Student: The target is RNA polymerase subunit sigma-70 from Pseudidiomarina: MMPDQTQQRYLQLQPHVPGARVLAEQLLNCSQRAADMVQDALEKALTTQHFPAREKTKAWFLQVVRNRCLDELRHLQRLTNDTDLAEPAAETWSAERQQQQNLVQRALAQLSAEQRDLLVLREFNDCSYADIAIIMGIPAGTVMSGLHRARLALRHKLQRQMGVDHEPTN

The starting nanobody, numbered sequentially, is: QVQLQESGGGLVQAGGSLRLSCAASGSGNRFLDSGWYRQAPGKQRELVAVIVLGLPVYADSVKGRFTISRDNAKNTVYLQMDSLRPEDTAVYYCNAQVAGPGSRDYWGQGTQVTVSS

Structure prediction before any mutation:
Amino acid sequence: MMPDQTQQRYLQLQPHVPGARVLAEQLLNCSQRAADMVQDALEKALTTQHFPAREKTKAWFLQVVRNRCLDELRHLQRLTNDTDLAEPAAETWSAERQQQQNLVQRALAQLSAEQRDLLVLREFNDCSYADIAIIMGIPAGTVMSGLHRARLALRHKLQRQMGVDHEPTN
Amino acid sequence: QVQLQESGGGLVQAGGSLRLSCAASGSGNRFLDSGWYRQAPGKQRELVAVIVLGLPVYADSVKGRFTISRDNAKNTVYLQMDSLRPEDTAVYYCNAQVAGPGSRDYWGQGTQVTVSS
Repeated sequence: MMPDQTQQRYLQLQPHVPGARVLAEQLLNCSQRAADMVQDALEKALTTQHFPAREKTKAWFLQVVRNRCLDELRHLQRLTNDTDLAEPAAETWSAERQQQQNLVQRALAQLSAEQRDLLVLREFNDCSYADIAIIMGIPAGTVMSGLHRARLALRHKLQRQMGVDHEPTN
Repeated sequence: QVQLQESGGGLVQAGGSLRLSCAASGSGNRFLDSGWYRQAPGKQRELVAVIVLGLPVYADSVKGRFTISRDNAKNTVYLQMDSLRPEDTAVYYCNAQVAGPGSRDYWGQGTQVTVSS
């Protein structure tokens, strides 16, 4: 007896859920919202009429997750435009991570959301430049230059944090 | 639960080399960063080298002499220390951080590096 389509799709998607969760958490700076967005993307993927070929499944799924997260961010920004909460939105990621925040966490928080996207997709999700281009909706050449700049920005922020947190040597 | 195990410390003459290893065991979590800190007697712990999202970054005091690398298949991070100096004498600690909210820092027990003149 064959597994149903839903189970077969779930088995193909399951390996990508941890990376999708990290992507969503970096975008939304909220563990519960990130979990909800990944769940929504899973439900869409399990029921869609146009499930992609196996070799495209990771990029497609991460794109669905990212798009859900961007829609959620746009919704949240509309809710906060009438208040000073828009200022704390850039710091919300830091607030959820206030416990024992270290030098690295502070450096990552200073990158733009786009820069964190590029780095998380490339370095944590092992996405190719072509996959990242598809996921983010940008040209492949832009991915390469964007990653280069994101790496330089991360190095700069880490070096500044090391100067602040690092006591002078004897 | 992640456990970090350092190895490779010891006594070496100035100008010599050592390679530290830090093997992670336990859950199969991927790390946002992994790296090395050190603490000399009477001093605060300082960052020596870290790999953050694939990017190695070094303290100025070790740049050009130390090389950090990671073997994802073995879940192990390495610190190759060349051209060692007496001021590199310290306890070296492995550190790793799991990605996500409520991120947890994991620390090894430390390994002593002593550089004699």

Tutor: All structures and binding effects here are inferred by computation, not observed.

Student: Binder Leu32, in CDR1, grazes target Leu108. What does Leu32Asp do to the interaction?

Tutor: It is predicted to loosen it greatly. No reliable pose emerges, perhaps because a charge is costly in nonpolar surroundings.

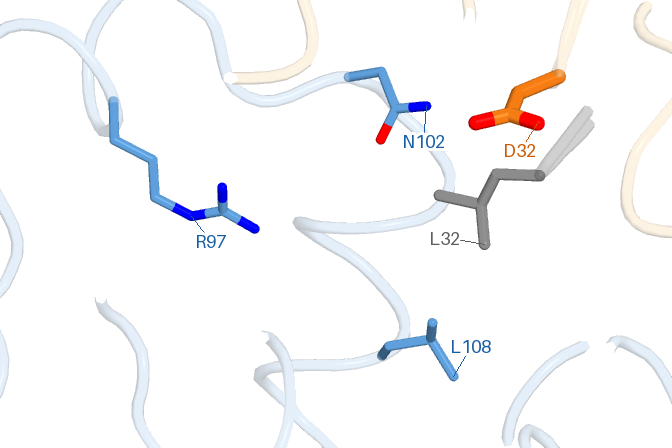
Leu32Asp near target Arg97, Asn102 and Leu108, with the old side chain gray, the new one orange and target residues blue. Here and below, any dashes link polar atoms that lie close in one sampled model; the discussion ignores those that don't recur across predictions.

Student: Binder Ala99, in CDR3, rests against target Phe124. Would dropping Ala99Gly from the panel mean missing a better binder?

Tutor: Yes, predicted binding is far better, so this becomes the parent. The pose shifts, glycine skims target Val22, Glu25 and Gln105, and binder Gly100 gains a backbone hydrogen bond to Glu25. Losing the methyl group may let the loop settle more comfortably.

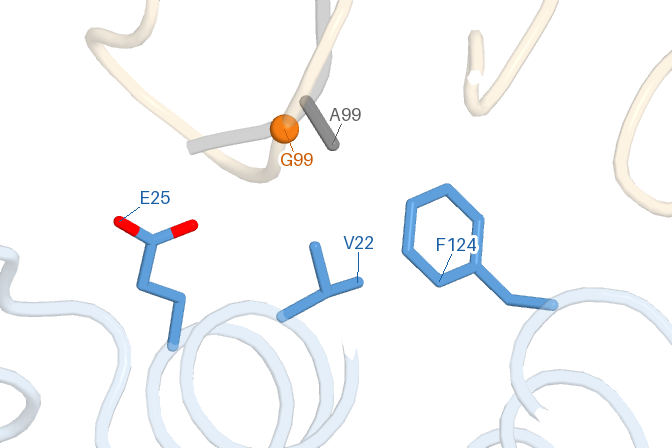
Ala99Gly with target Val22, Glu25 and Phe124.

Student: Binder Asp33 contacts target Val104, Gly54 in CDR2 brushes target Glu123, and Pro101 meets target Asn29 and Gln105. Is Asp33Asn with Gly54Leu and Pro101Val worth synthesizing for tighter binding?

Tutor: No, it is expected to bind far worse. There is no dependable pose, and the three effects cannot be separated.

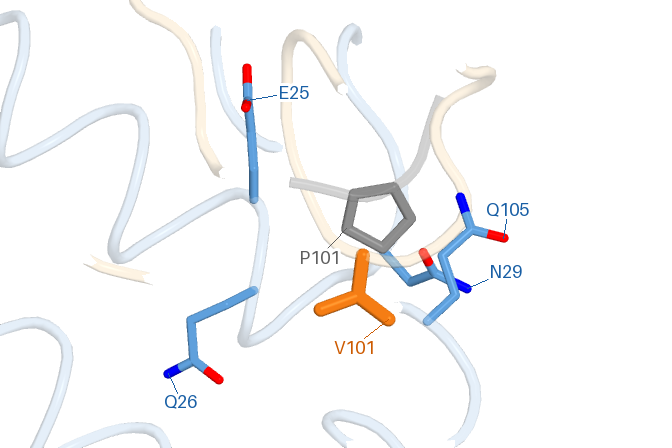
Pro101Val with target Glu25, Gln26, Asn29 and Gln105.

Student: Binder Arg30 lies against target Phe124, hydrogen-bonds to the Glu123 and Phe124 backbone, and forms a salt bridge with Asp126. Binder Leu53 nestles against target Leu119, Val120 and Glu123. Do Arg30Met and Leu53Phe together raise, lower or preserve binding?

Tutor: They lower predicted binding sharply, leaving no credible pose. Methionine cannot supply arginine's polar bonds, and phenylalanine may be too bulky; either could be responsible.

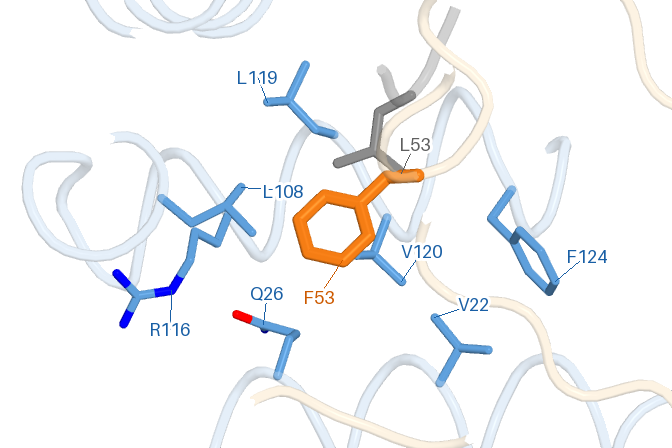
Leu53Phe with target residues including Leu119, Val120 and Phe124.

Student: Binder Gln97 touches and hydrogen-bonds to target Gln105. Is Gln97Ser harmful or helpful?

Tutor: Roughly neutral in the prediction, so the parent stays. The shorter serine hardly reaches target Gln105, but binder Asp105 gains a hydrogen bond to target Asn102, which may compensate.

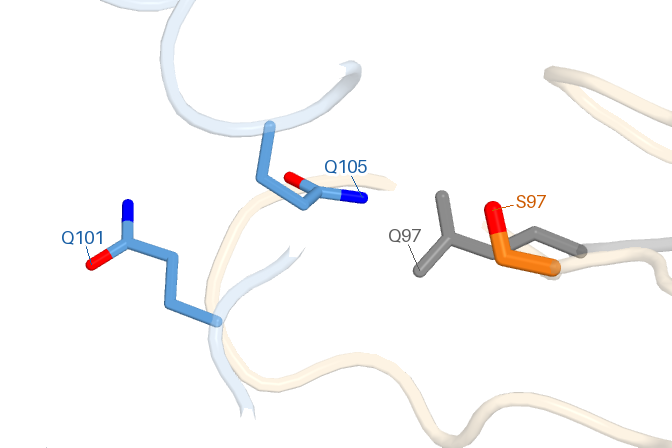
Gln97Ser with target Gln101 and Gln105.

Student: Binder Pro56 grazes target Arg155, Pro101 meets target Asn29 and Gln105, and Ser103 has no consistent partner. What do Pro56Thr, Pro101Ala and Ser103Leu do together?

Tutor: They tighten the modelled interaction, and all three carry forward. In a shifted pose, Thr56 makes a backbone hydrogen bond to target Arg155, while Ala101 has no lasting contact. Binder Leu103 lies against target Glu25, Asn29, Cys30 and Arg97, with a backbone hydrogen bond to the last.

Binder Val50 also reaches target Val104, and binder Asn95 and Asp105 bond to target Asn102, although binder Leu55 leaves target Arg151. The added packing plausibly helps, but no substitution can take sole credit.

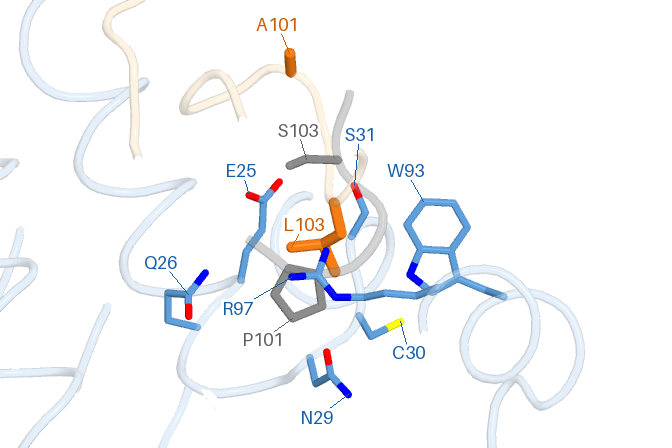
Ser103Leu and Pro101Ala with target residues including Glu25, Asn29, Cys30 and Arg97.

Student: Binder Gly54 skims target Glu123, Gly99 skims target Val22 and Phe124, and Leu103 has those new contacts. Would I miss a better binder by skipping Gly54Ser with Gly99Ala and Leu103Ile?

Tutor: No, predicted binding falls steeply. Ser54 and Ala99 make only faint contacts, and Ile103 retains target Glu25 and adds Val22 but loses Asn29, Cys30 and Arg97. Binder Arg30 also loses its salt bridge. Restoring alanine reverses an earlier gain, so it may contribute.

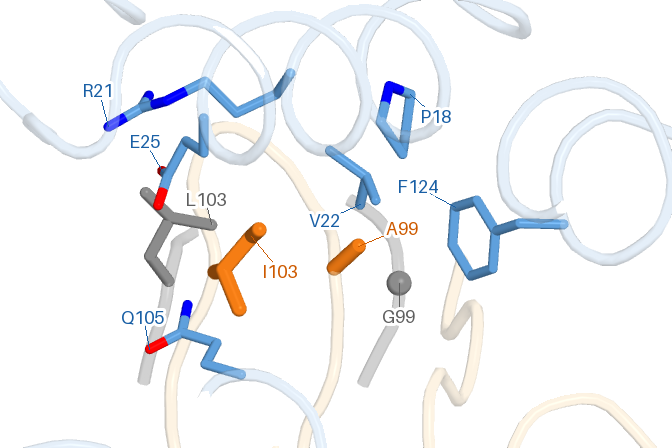
Leu103Ile and Gly99Ala with target Val22, Glu25 and Phe124, the old binder overlaid on the new pose.

Student: Binder Phe31 just reaches target Phe124, and Leu103 still sits by target Asn29 and Cys30. Is Phe31Leu with Leu103Tyr worth making?

Tutor: No, it is expected to bind much more weakly. Leu31 has no steady partner, Tyr103 packs only against target Val22, and binder Arg30 stops packing against Phe124. The ring may not fit where leucine did, though Phe31Leu could also matter.

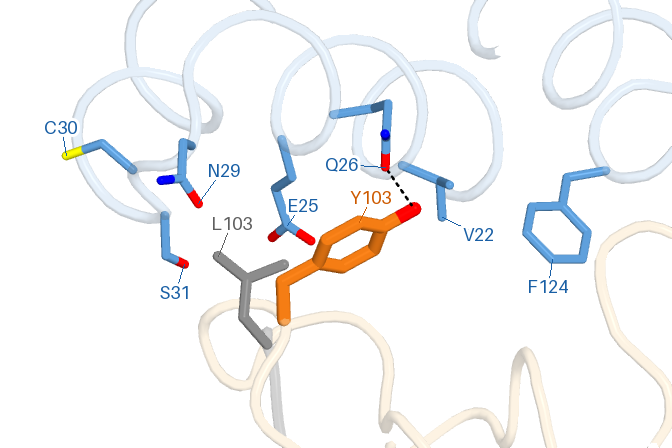
Leu103Tyr with target residues including Val22, Glu25, Asn29 and Cys30.

Student: Consider Tyr58Asn, where the binder's CDR2 tyrosine brushes target Met162. Which way does binding move?

Tutor: Down, in the prediction. Asparagine still brushes Met162, and binder Val52 even gains target Leu158, so the contacts don't explain it. Perhaps an aromatic ring supports the binder's own structure.

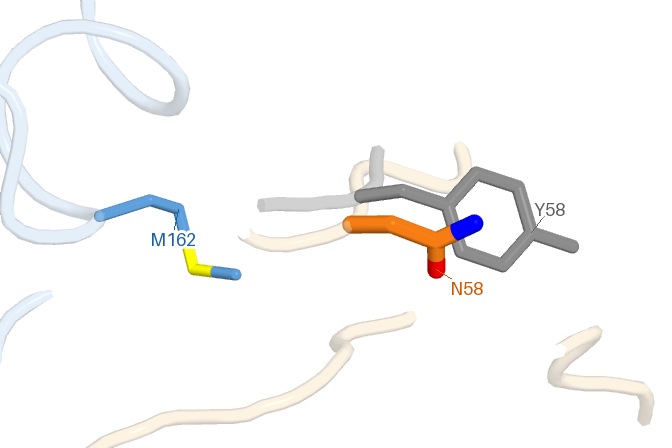
Tyr58Asn with target Met162.

Student: Binder Leu53 sits against target Leu119, Val120 and Glu123. Does Leu53Arg harm or help the complex?

Tutor: It is predicted to be very harmful. The binder adopts a different pose, with Arg53 forming a salt bridge to target Asp40, bonding to the Asp36 backbone and touching Gln39 and Glu43. The largely nonpolar original site probably cannot accommodate a long, charged side chain.

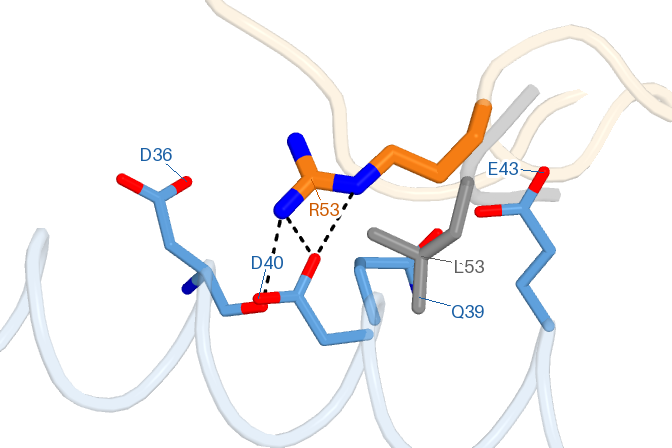
Leu53Arg with target Asp36, Gln39, Asp40 and Glu43, the old binder overlaid on the new pose.

Student: Binder Gly54 grazes target Glu123, Thr56 bonds through backbone to target Arg155, and Gln97 bonds to target Gln105. What do Gly54Tyr, Thr56Val and Gln97Gly do?

Tutor: They greatly loosen the computed interaction, and no trustworthy pose remains. Tyrosine may crowd the CDR2 turn, and glycine cannot make glutamine's side-chain bond, but neither effect is isolated.

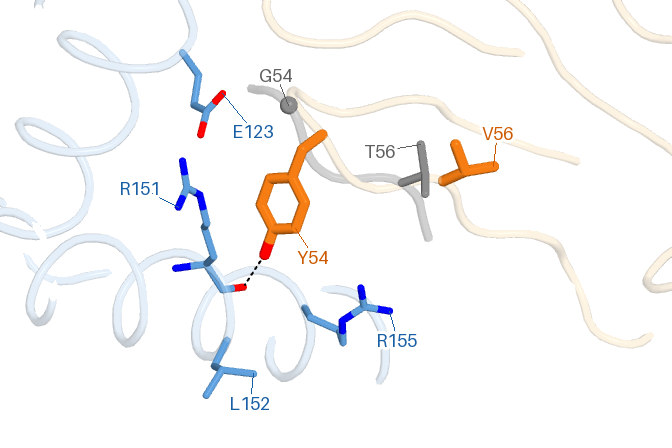
Gly54Tyr and Thr56Val with target Glu123, Arg151, Leu152 and Arg155.

Student: Binder Leu55 lies along target Leu154 and Arg155. I'm tempted to drop the mutant combining Leu55Gln with those same Gly54Tyr and Thr56Val substitutions. Would I miss anything?

Tutor: No, predicted binding is far worse, again without a reliable pose. The shared pair is suspect, though polar glutamine may also suit Leu154 poorly.

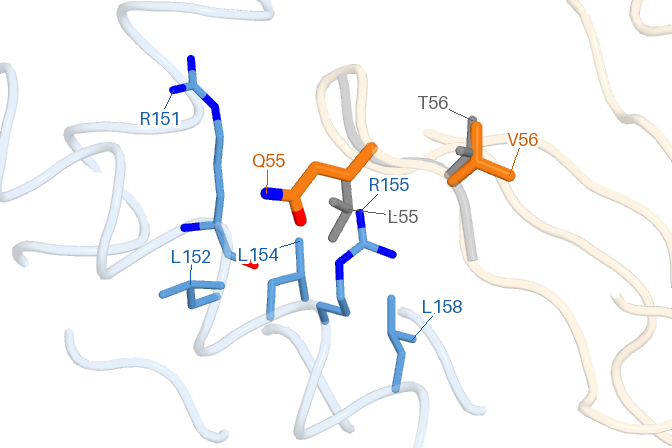
Leu55Gln and Thr56Val with target Leu154, Arg155 and Leu158, the mutant overlaid on the parent's pose.

Student: Binder Tyr58 brushes target Met162, and Asp105 touches and hydrogen-bonds to target Asn102. Is Tyr58Phe with Asp105Gln worth synthesizing?

Tutor: Yes, it is expected to bind better and becomes the parent. Both positions keep their contacts, and binder Arg30 actually loses its bond to the target Glu123 backbone, so the contacts leave the gain unexplained. Shedding a hydroxyl and a charge might make burial easier.

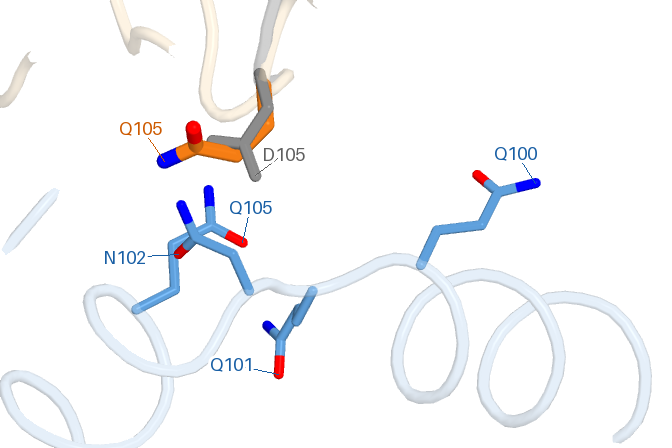
Asp105Gln with target Gln100, Gln101, Asn102 and Gln105.

Student: Binder Asp33 rests on target Val104, while Ser34 has no regular partner. Do Asp33Ser and Ser34Thr raise, lower or preserve binding?

Tutor: They preserve predicted binding and are not kept. Ser33 only grazes Val104, and Thr34 stays uninvolved. A backbone bond to target Glu25 passes from binder Gly102 to Gly100, among other CDR3 changes that may roughly cancel.

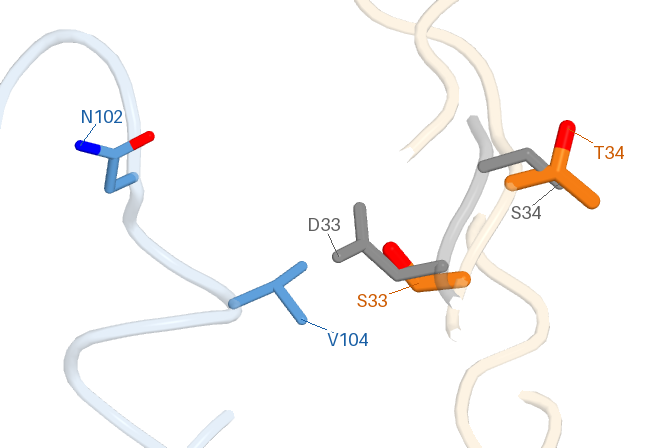
Asp33Ser and Ser34Thr with target Asn102 and Val104.

Student: Binder Gly102 makes a backbone hydrogen bond to target Glu25. Binder Leu103 now packs against target Asn29 and Cys30, with backbone bonds to target Ser31 and Gln105. Is Gly102Asn with Leu103Gly harmful or helpful?

Tutor: Strongly harmful, by prediction. The pose shifts, the new asparagine bonds to target Asn29 and Gln101 instead of Glu25, and Gly103 keeps only the bond to target Gln105. The new polar bonds apparently cannot offset the losses, which include leucine's packing.

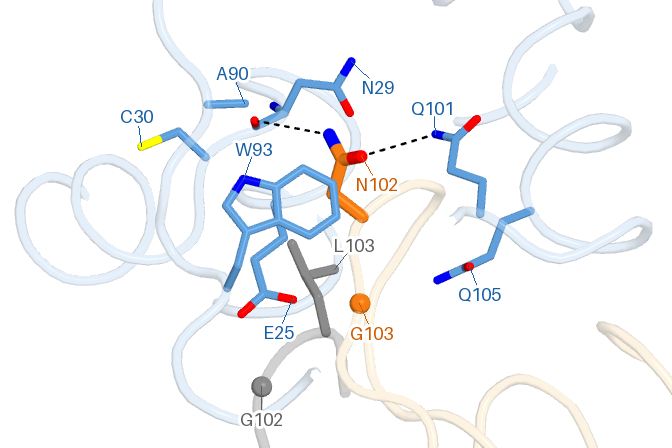
Leu103Gly and Gly102Asn with target residues including Glu25, Asn29, Cys30 and Gln101.

Student: Binder Gln97 still hydrogen-bonds to target Gln105. What does Gln97Ser do in this parent?

Tutor: Here it loosens the predicted interaction. Serine again loses the bond, and now binder Leu103 also loses target Asn29, Cys30 and Ser31. Glutamine may help position this version of CDR3, so a substitution's earlier neutrality need not carry over.

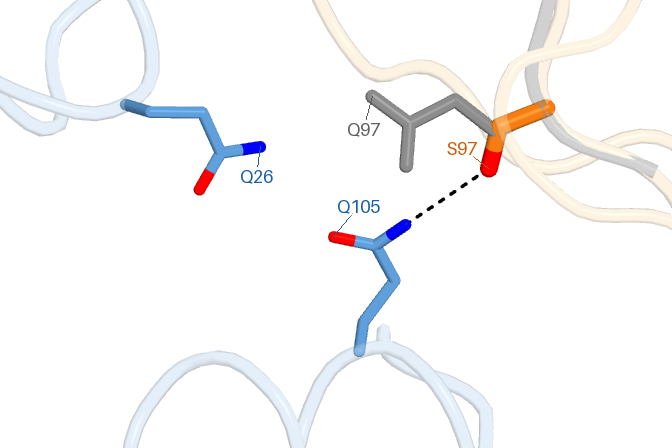
Gln97Ser with target Gln26 and Gln105.

Student: Binder Phe31 grazes target Phe124, and Gly99 grazes target Val22 and Phe124. Would dropping Phe31Tyr with Gly99Pro cost me a better binder?

Tutor: No, predicted binding declines sharply. Tyr31 still only grazes Phe124, while Pro99 presses on Val22 and Phe124. However, binder Leu53 loses target Leu119, Gln97 loses its hydrogen bond, and binder Leu103 leaves target Asn29. As with alanine, a side chain at 99 may displace the loop, though Phe31Tyr could share the blame.

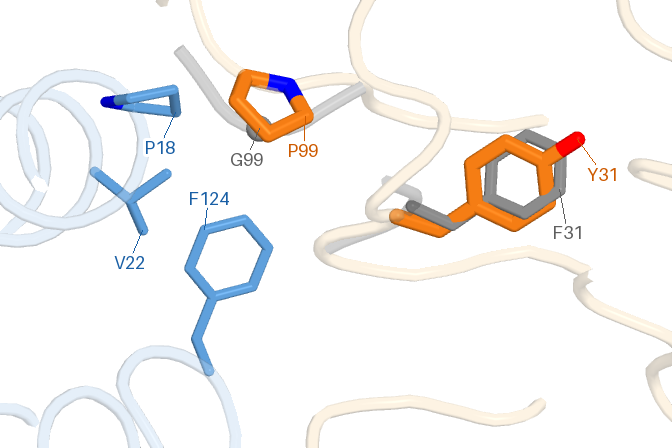
Gly99Pro and Phe31Tyr with target Pro18, Val22 and Phe124.

Student: Which design is best overall?

Tutor: The one carrying Pro56Thr, Tyr58Phe, Ala99Gly, Pro101Ala, Ser103Leu and Asp105Gln. It has a confidently modelled interface and is predicted to bind far better than the start: QVQLQESGGGLVQAGGSLRLSCAASGSGNRFLDSGWYRQAPGKQRELVAVIVLGLTVFADSVKGRFTISRDNAKNTVYLQMDSLRPEDTAVYYCNAQVGGAGLRQYWGQGTQVTVSS

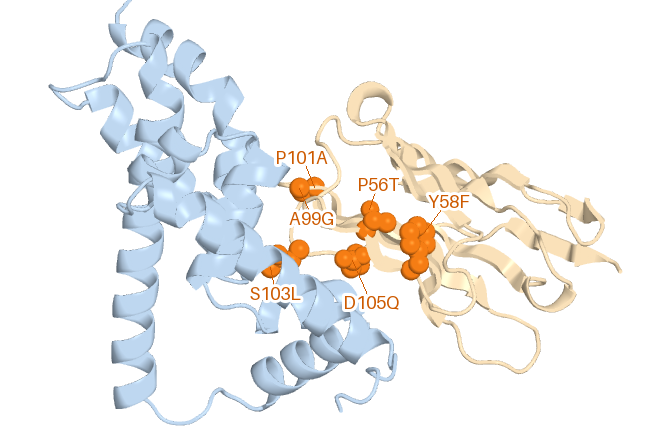
The final complex, with the target pale blue, the binder pale orange and side chains that differ from the start as orange spheres.

Student: So what does this target want from a binder?

Tutor: The predictions favor aliphatic side chains along its helices: binder Val50, Val52, Leu53, Leu55 and Val57 cover target Val104, Leu108, Leu119, Val120, Leu154, Leu158 and Met162. Polar contacts complete the interface, with binder Arg30 pairing with target Asp126, and binder Asn95, Gln97 and Gln105 bonding to target Asn102 and Gln105.

They also favor glycine at binder position 99, an aromatic ring at 58 and, on evidence from combined substitutions, leucine at 103 against target Asn29 and Cys30. They disfavor aspartate at binder position 32 and arginine at 53. Replacing binder Phe31, Gly54 or Gly102 also looks risky, although none was changed alone.